A phenylalanine on a loop near the N-terminus marks the binding site on the target, a thioesterase domain-containing protein. Around it lie small and branched hydrophobic side chains, bordered by acidic ones. The binder is a 63-residue miniprotein with three helices.

Target sequence: MAEGEPEDFAAALNDAAIDGWISAMGLRLIRATRDEVEAELDIGPQHRQAYGIVHGGVHAGIVETLASIGAALHALPDGRSVVGLENHTSFLRAVRSGRLRATARPLDRGRRTQIWEGSVYDEEGRLCASGRVRLLVLEPDATLAGQRAGTPG

Starting binder: MKKLTREQSAIAIALALFPGASEEEIRDAIENGVTTDDPKYRRALAAAVEIARRLVEIKEARQ

Predicted starting complex, target first:
Amino acid sequence: MAEGEPEDFAAALNDAAIDGWISAMGLRLIRATRDEVEAELDIGPQHRQAYGIVHGGVHAGIVETLASIGAALHALPDGRSVVGLENHTSFLRAVRSGRLRATARPLDRGRRTQIWEGSVYDEEGRLCASGRVRLLVLEPDATLAGQRAGTPG
Amino acid sequence: MKKLTREQSAIAIALALFPGASEEEIRDAIENGVTTDDPKYRRALAAAVEIARRLVEIKEARQ
């Protein structure tokens, strides 16, 4: 919206991602709002499968990550978190080197579930992978809100 | 359902963003600033807290 465009959390999320999948994958967020997430990844040896093309799991992992971030940015202000439920990603074009660019946008945001669509492009703008992620939206349960930090006692 | 304070909401969000930290550590970071010796960990924790604060502010501005 004009006076309240969605805040972009990409820089802060990049700083917060010191260990884990985003860091291990080498993914760099360019834009991260509740309405759009965009990222880049420089292809390296760790991304390639036996034939030297980027592993399909890398594409699926990118799509999952962007969808999860966008959905979380939408849900967290209401105290709700998200978890992935399904990821259906098609691998459309082989790519061996260079930089991938990916985007994700919401298709449907309900109270209990969200569906996000993600796309991965090569440096020439050709679509390499496309997918949809269904996410479960969790209620503001004190288990996730730190209430459970003392529960194991 | 219990009503959460602004601070409790920020703690919950920060835990969701940075689950490697404890609730106590996050609460301390919110109240007193991030004091850990590890510069990389300090930056990551500070970023998670900042995101949480901003998301709480965004919710409140829309009400």

All structures and binding effects here are computed, not measured. Each mutant is made from the template, the best design so far, and compared with it. Substitutions are always in the binder.

## Mutant 1: D37S

Problem: What does D37S, in a loop, do?

Solution: Predicted binding is essentially unchanged. Neither aspartate nor serine keeps contact with the target, so this charge seems dispensable. The starting design remains the template.

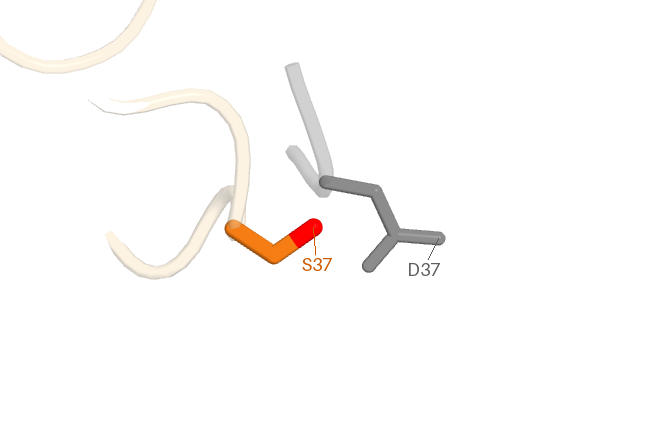
D37S, with the old side chain gray and the new one orange; target residues, blue in close-ups, are too distant to appear. Each close-up shows one of several predicted models, with close polar atoms joined by dashes; the text goes by what most predictions agree on, which may be fewer bonds.

## Mutant 2: E23Q, A44P, I51F

Problem: How does E23Q in helix 2 fare with A44P and I51F in helix 3?

Solution: The calculation strongly disfavors them, and the template stays. Binder A44 originally rests against target A16 and I18, and binder I51 against target F9, A12 and L13, while E23 has no steady partner. The mutant cannot be placed reliably. Proline may distort the helix and phenylalanine may crowd the interface, but their effects are not separated.

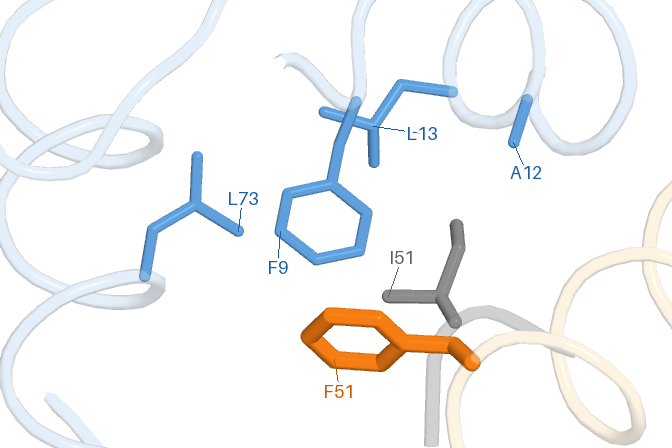
I51F, overlaid on the template's pose, with target F9, A12, L13 and L73.

## Mutant 3: E23S, R43H, A44L

Problem: What follows from E23S with R43H and A44L in helix 3?

Solution: Computed binding falls sharply, so none is kept. In the template, binder R43 lies against target D15 and binder A44 against target A16 and I18; now no dependable pose emerges. Leucine may be too large for alanine's space, though histidine could also contribute.

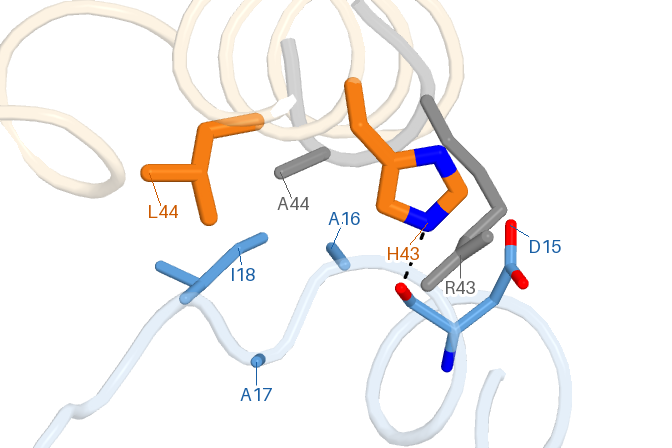
A44L and R43H with target D15, A16, A17 and I18.

## Mutant 4: A16T

Problem: Does A16T in helix 1 matter?

Solution: The calculation is indifferent, and the template stands. Threonine settles against target L76, which alanine only grazes, but the added contact brings no evident gain.

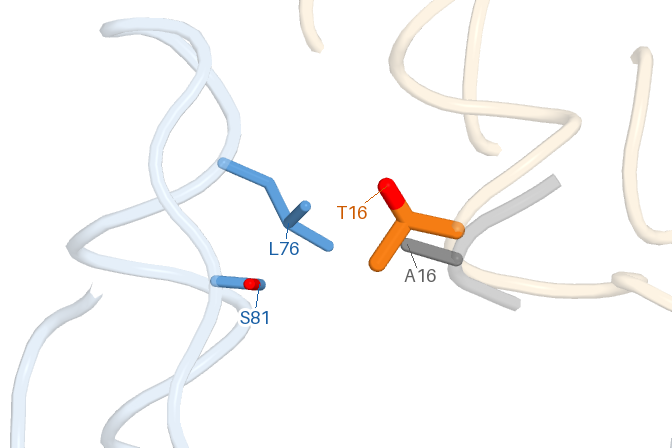
A16T with target L76 and S81.

## Mutant 5: I51Y

Problem: What happens with I51Y alone, midway along helix 3?

Solution: It is predicted to impair binding severely and is dropped. Isoleucine fits among target F9, A12 and L13, whereas tyrosine leaves the binder's placement uncertain. This nonpolar patch probably lacks room for a ring, which would also fit mutant 2.

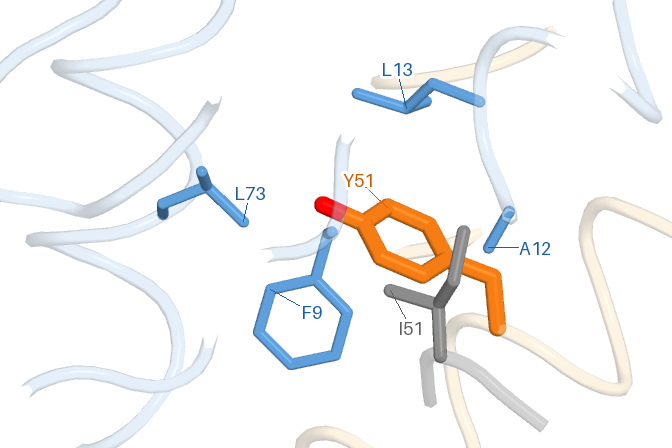
I51Y with target F9, A12, L13 and L73.

## Mutant 6: L55A

Problem: What is the effect of L55A, one turn further along?

Solution: Computed binding goes down steeply, so leucine stays. It spans target F9, L73, L76 and P77, and without it no convincing complex forms. Alanine's methyl group is presumably too short to bridge this hydrophobic cluster.

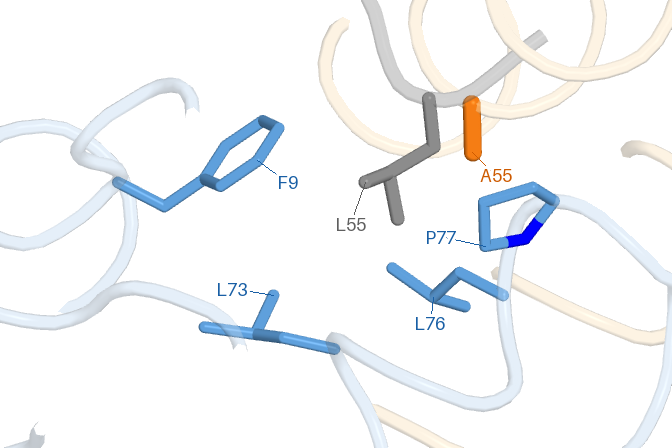
L55A with target F9, L73, L76 and P77.

## Mutant 7: M1Y

Problem: How does the N-terminal substitution M1Y compare?

Solution: Predicted binding is about level, and the template is retained. The pose shifts, but neither methionine nor tyrosine engages the target consistently.

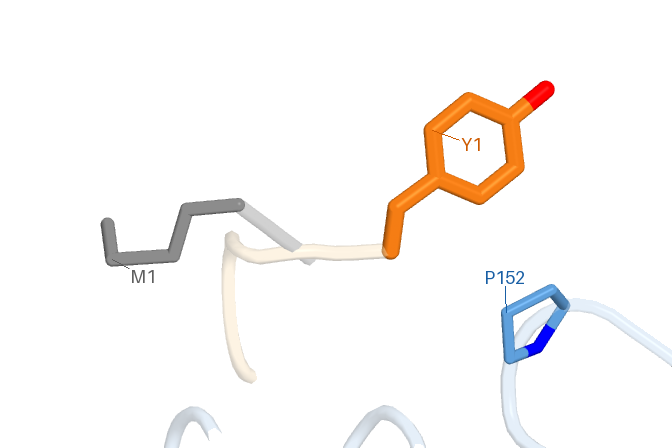
M1Y with target P152, the old binder overlaid on the new pose.

## Mutant 8: A12K, G20Q, Y41F

Problem: What comes of A12K in helix 1, G20Q in a loop and Y41F in helix 3?

Solution: The calculation favors this mutant, which becomes the template. Two previously unengaged positions now donate hydrogen bonds to the target backbone: binder K12 to target P140, and binder Q20 to target I18. Either ring at position 41 merely brushes target I18. Long polar side chains reaching backbone carbonyls plausibly explain the gain, though no substitution is tested alone.

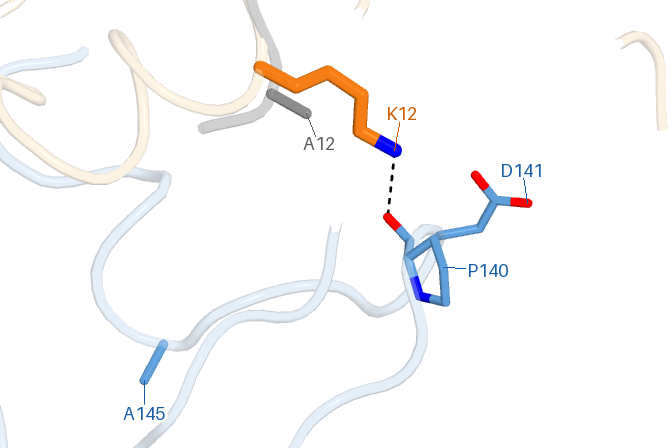
A12K with target P140, D141 and A145.

## Mutant 9: K59G

Problem: What does K59G do near the end of helix 3?

Solution: It is predicted to improve binding and is carried forward. Glycine gives up most of lysine's contact with target P77, but binder I58 and R62 now meet that proline, and R62 hydrogen-bonds to the backbone of target H74. Although glycine usually destabilizes helices, removing the long side chain may let this end settle closer.

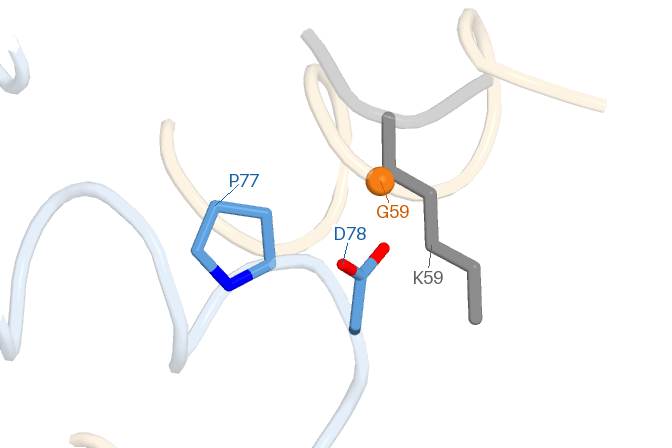
K59G with target P77 and D78.

## Mutant 10: R62N

Problem: How does R62N, near the C-terminus, fare?

Solution: Computed binding hardly moves, and arginine stays. Asparagine loses the hydrogen bond to target H74, the packing with P77 and the salt bridge with D78. It also removes a positive charge near target R34, which may offset those losses.

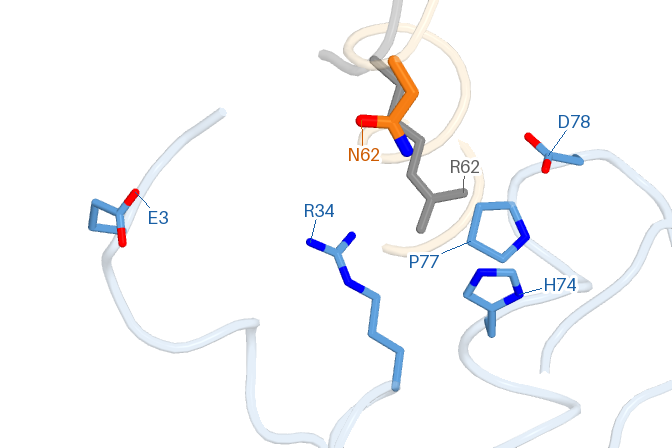
R62N with target E3, R34, H74, P77 and D78.

## Mutant 11: D28Q, A48V

Problem: What results from D28Q in helix 2 with A48V in helix 3?

Solution: Computed binding goes up, and both enter the template. The contacts do not explain why: position 28 has no steady partner, and position 48 only skims target A16, before and after.

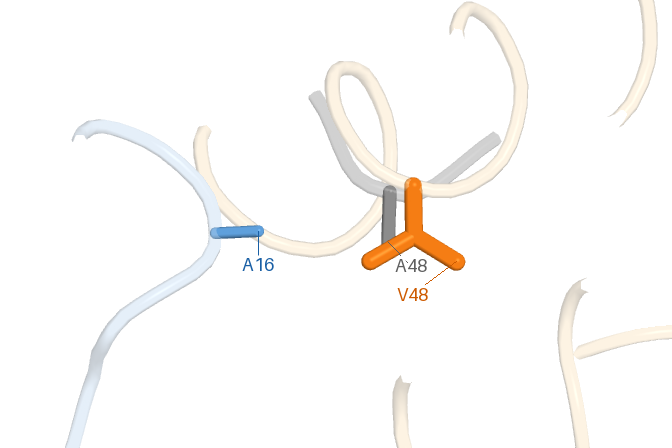
A48V with target A16.

## Mutant 12: I13V, K40H, R54H

Problem: What if I13V in helix 1 accompanies K40H and R54H in helix 3?

Solution: The set is heavily disfavored by the calculation and discarded. Binder V13 and H40 still meet target L76 and I18, respectively. H54 keeps touching target E7 and F9, but a hydrogen bond replaces the salt bridge to E7. Elsewhere, binder F18 and Q20 lose target I18, and binder A47 loses target A12. Both the missing charge pair and these wider losses may matter.

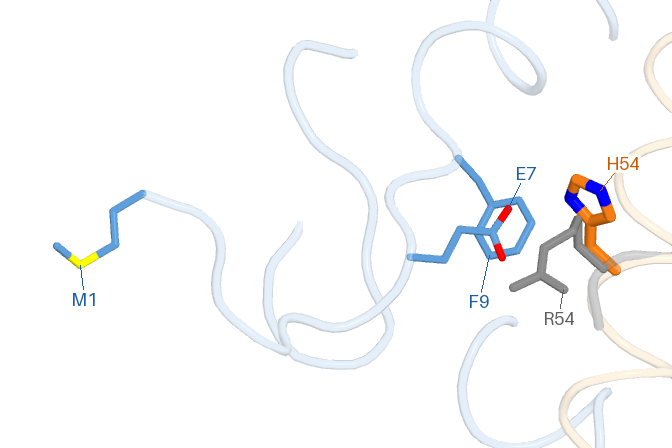
R54H with target M1, E7 and F9.

## Mutant 13: E23D, K40F, A61E

Problem: How do E23D in helix 2 and K40F and A61E in helix 3 perform?

Solution: They are predicted to impair binding, so the template stands. Positions 23 and 61 remain unengaged. Phenylalanine scarcely reaches target I18, where lysine rests, and binder F18 and Q20 again lose that residue. A rigid ring may suit this edge less than lysine's flexible chain.

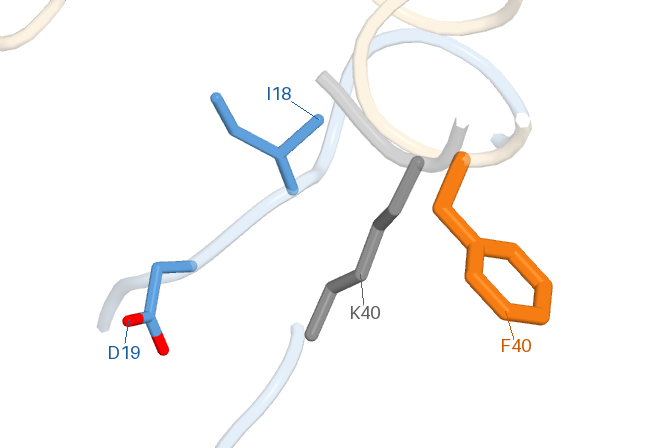
K40F with target I18 and D19.

## Mutant 14: Q8I, A47N, I58L

Problem: What about Q8I in helix 1 with A47N and I58L in helix 3?

Solution: Computed binding drops far, and none is adopted. Position 8 stays unengaged, and L58 preserves contact with target F9 and P77. N47 keeps target D15 and A16 but loses A12, while binder K12 loses its hydrogen bond and R43 its packing with target D15. A larger, polar residue at 47 is the likeliest cause, though unproven.

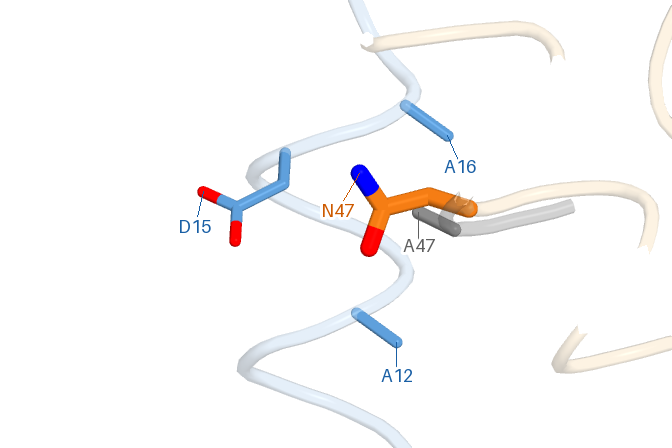
A47N with target A12, D15 and A16.

## Mutant 15: E57D

Problem: Does E57D in helix 3 make a difference?

Solution: The calculation finds little change, and the template stays. The charge is conserved, and neither side chain has a lasting target contact.

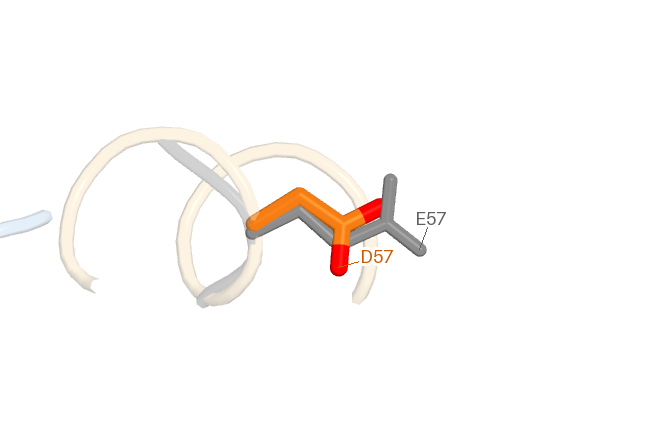
E57D, with no target residue near enough to draw.

## Mutant 16: K40I, I58F

Problem: What do K40I and I58F, toward opposite ends of helix 3, do together?

Solution: They are predicted to impair binding greatly and are set aside. Position 40 lets go of target I18. F58 keeps target P77 but trades F9 for R34, and binder R62 loses target H74 and P77. Both ends of the helix appear disturbed, so neither substitution takes sole blame.

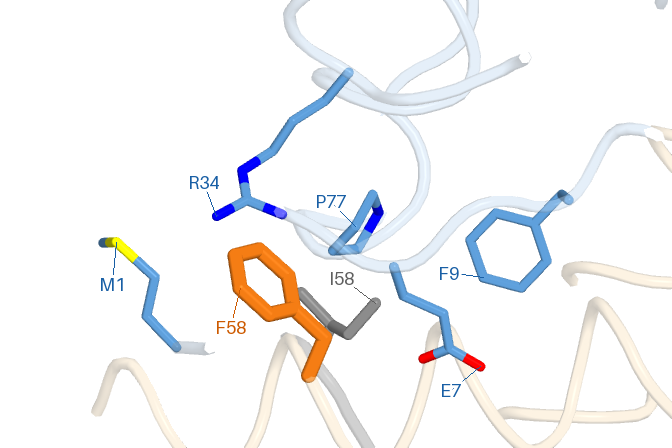
I58F with target M1, E7, F9, R34 and P77.

## Mutant 17: K12W, L55Y

Problem: How does K12W in helix 1 fare with L55Y in helix 3?

Solution: The calculation strongly disfavors the pair, leaving the template as it is. Binder K12's hydrogen bond to target P140 and L55's fit among target F9, L73, L76 and P77 give way to an unresolved pose. Tyrosine may overfill the space that alanine underfills, although tryptophan could share responsibility.

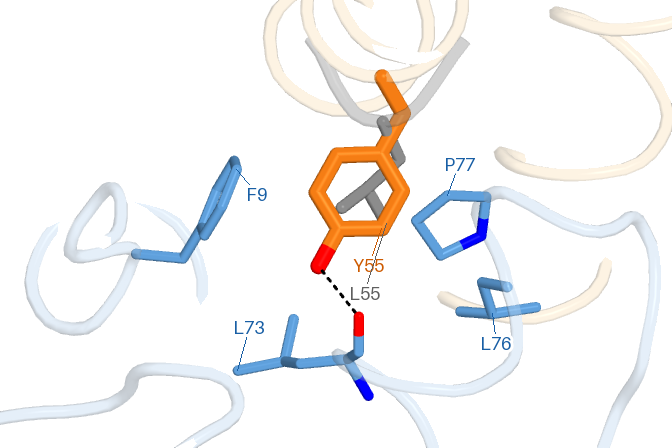
L55Y with target F9, L73, L76 and P77.

## Mutant 18: L15K, A61I

Problem: What follows from L15K in helix 1 and A61I in helix 3?

Solution: Computed binding goes down, and neither is kept. Position 15 loses a faint contact with target G150, while position 61 gains one with target E3. Binder Q20 also loses its hydrogen bond to target I18, suggesting an indirect effect.

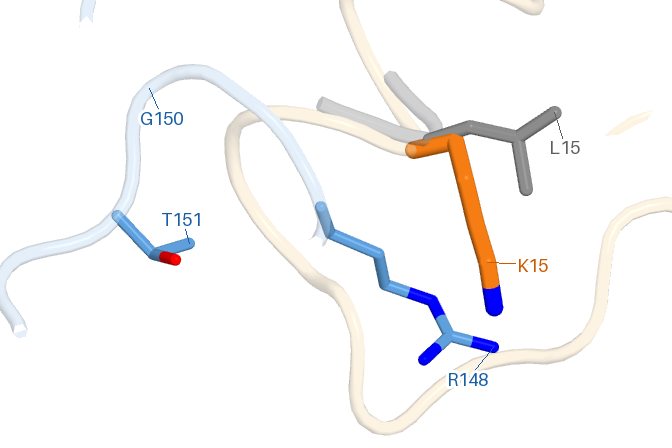
L15K with target R148, G150 and T151.

## What the target wants

The best design is mutant 11, carrying A12K, G20Q, D28Q, Y41F, A48V and K59G. Its predicted binding is far better than the starting binder's, and its interface is modelled with confidence.

Final binder: MKKLTREQSAIKIALALFPQASEEEIRQAIENGVTTDDPKFRRALAAVVEIARRLVEIGEARQ

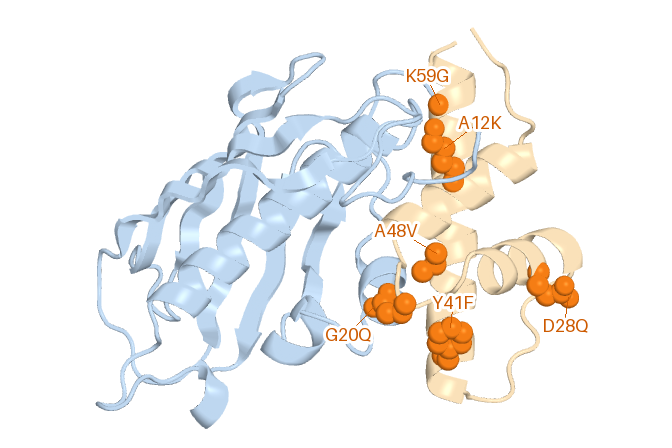
The final complex, with the target pale blue, the binder pale orange and side chains that differ from the start as orange spheres.

The predictions favor an aliphatic face on helix 3, with binder I51, L55 and I58 around target F9, and small alanines at 44 and 47 against target A16. Binder I13 and L17 cover target L76, while R43 and R54 pair with target D15 and E7. At the edges, the favored design holds target I18 with F18, Q20 and K40, reaches the backbone of target P140 with K12, and has glycine at 59. Binder R62 appears replaceable despite its contacts.

The clearest things to avoid are tyrosine at 51 and alanine at 55. Combined substitutions also argue, less directly, against rings at 55 or 58, proline or larger side chains at 44, asparagine at 47, and replacing K40 or R54.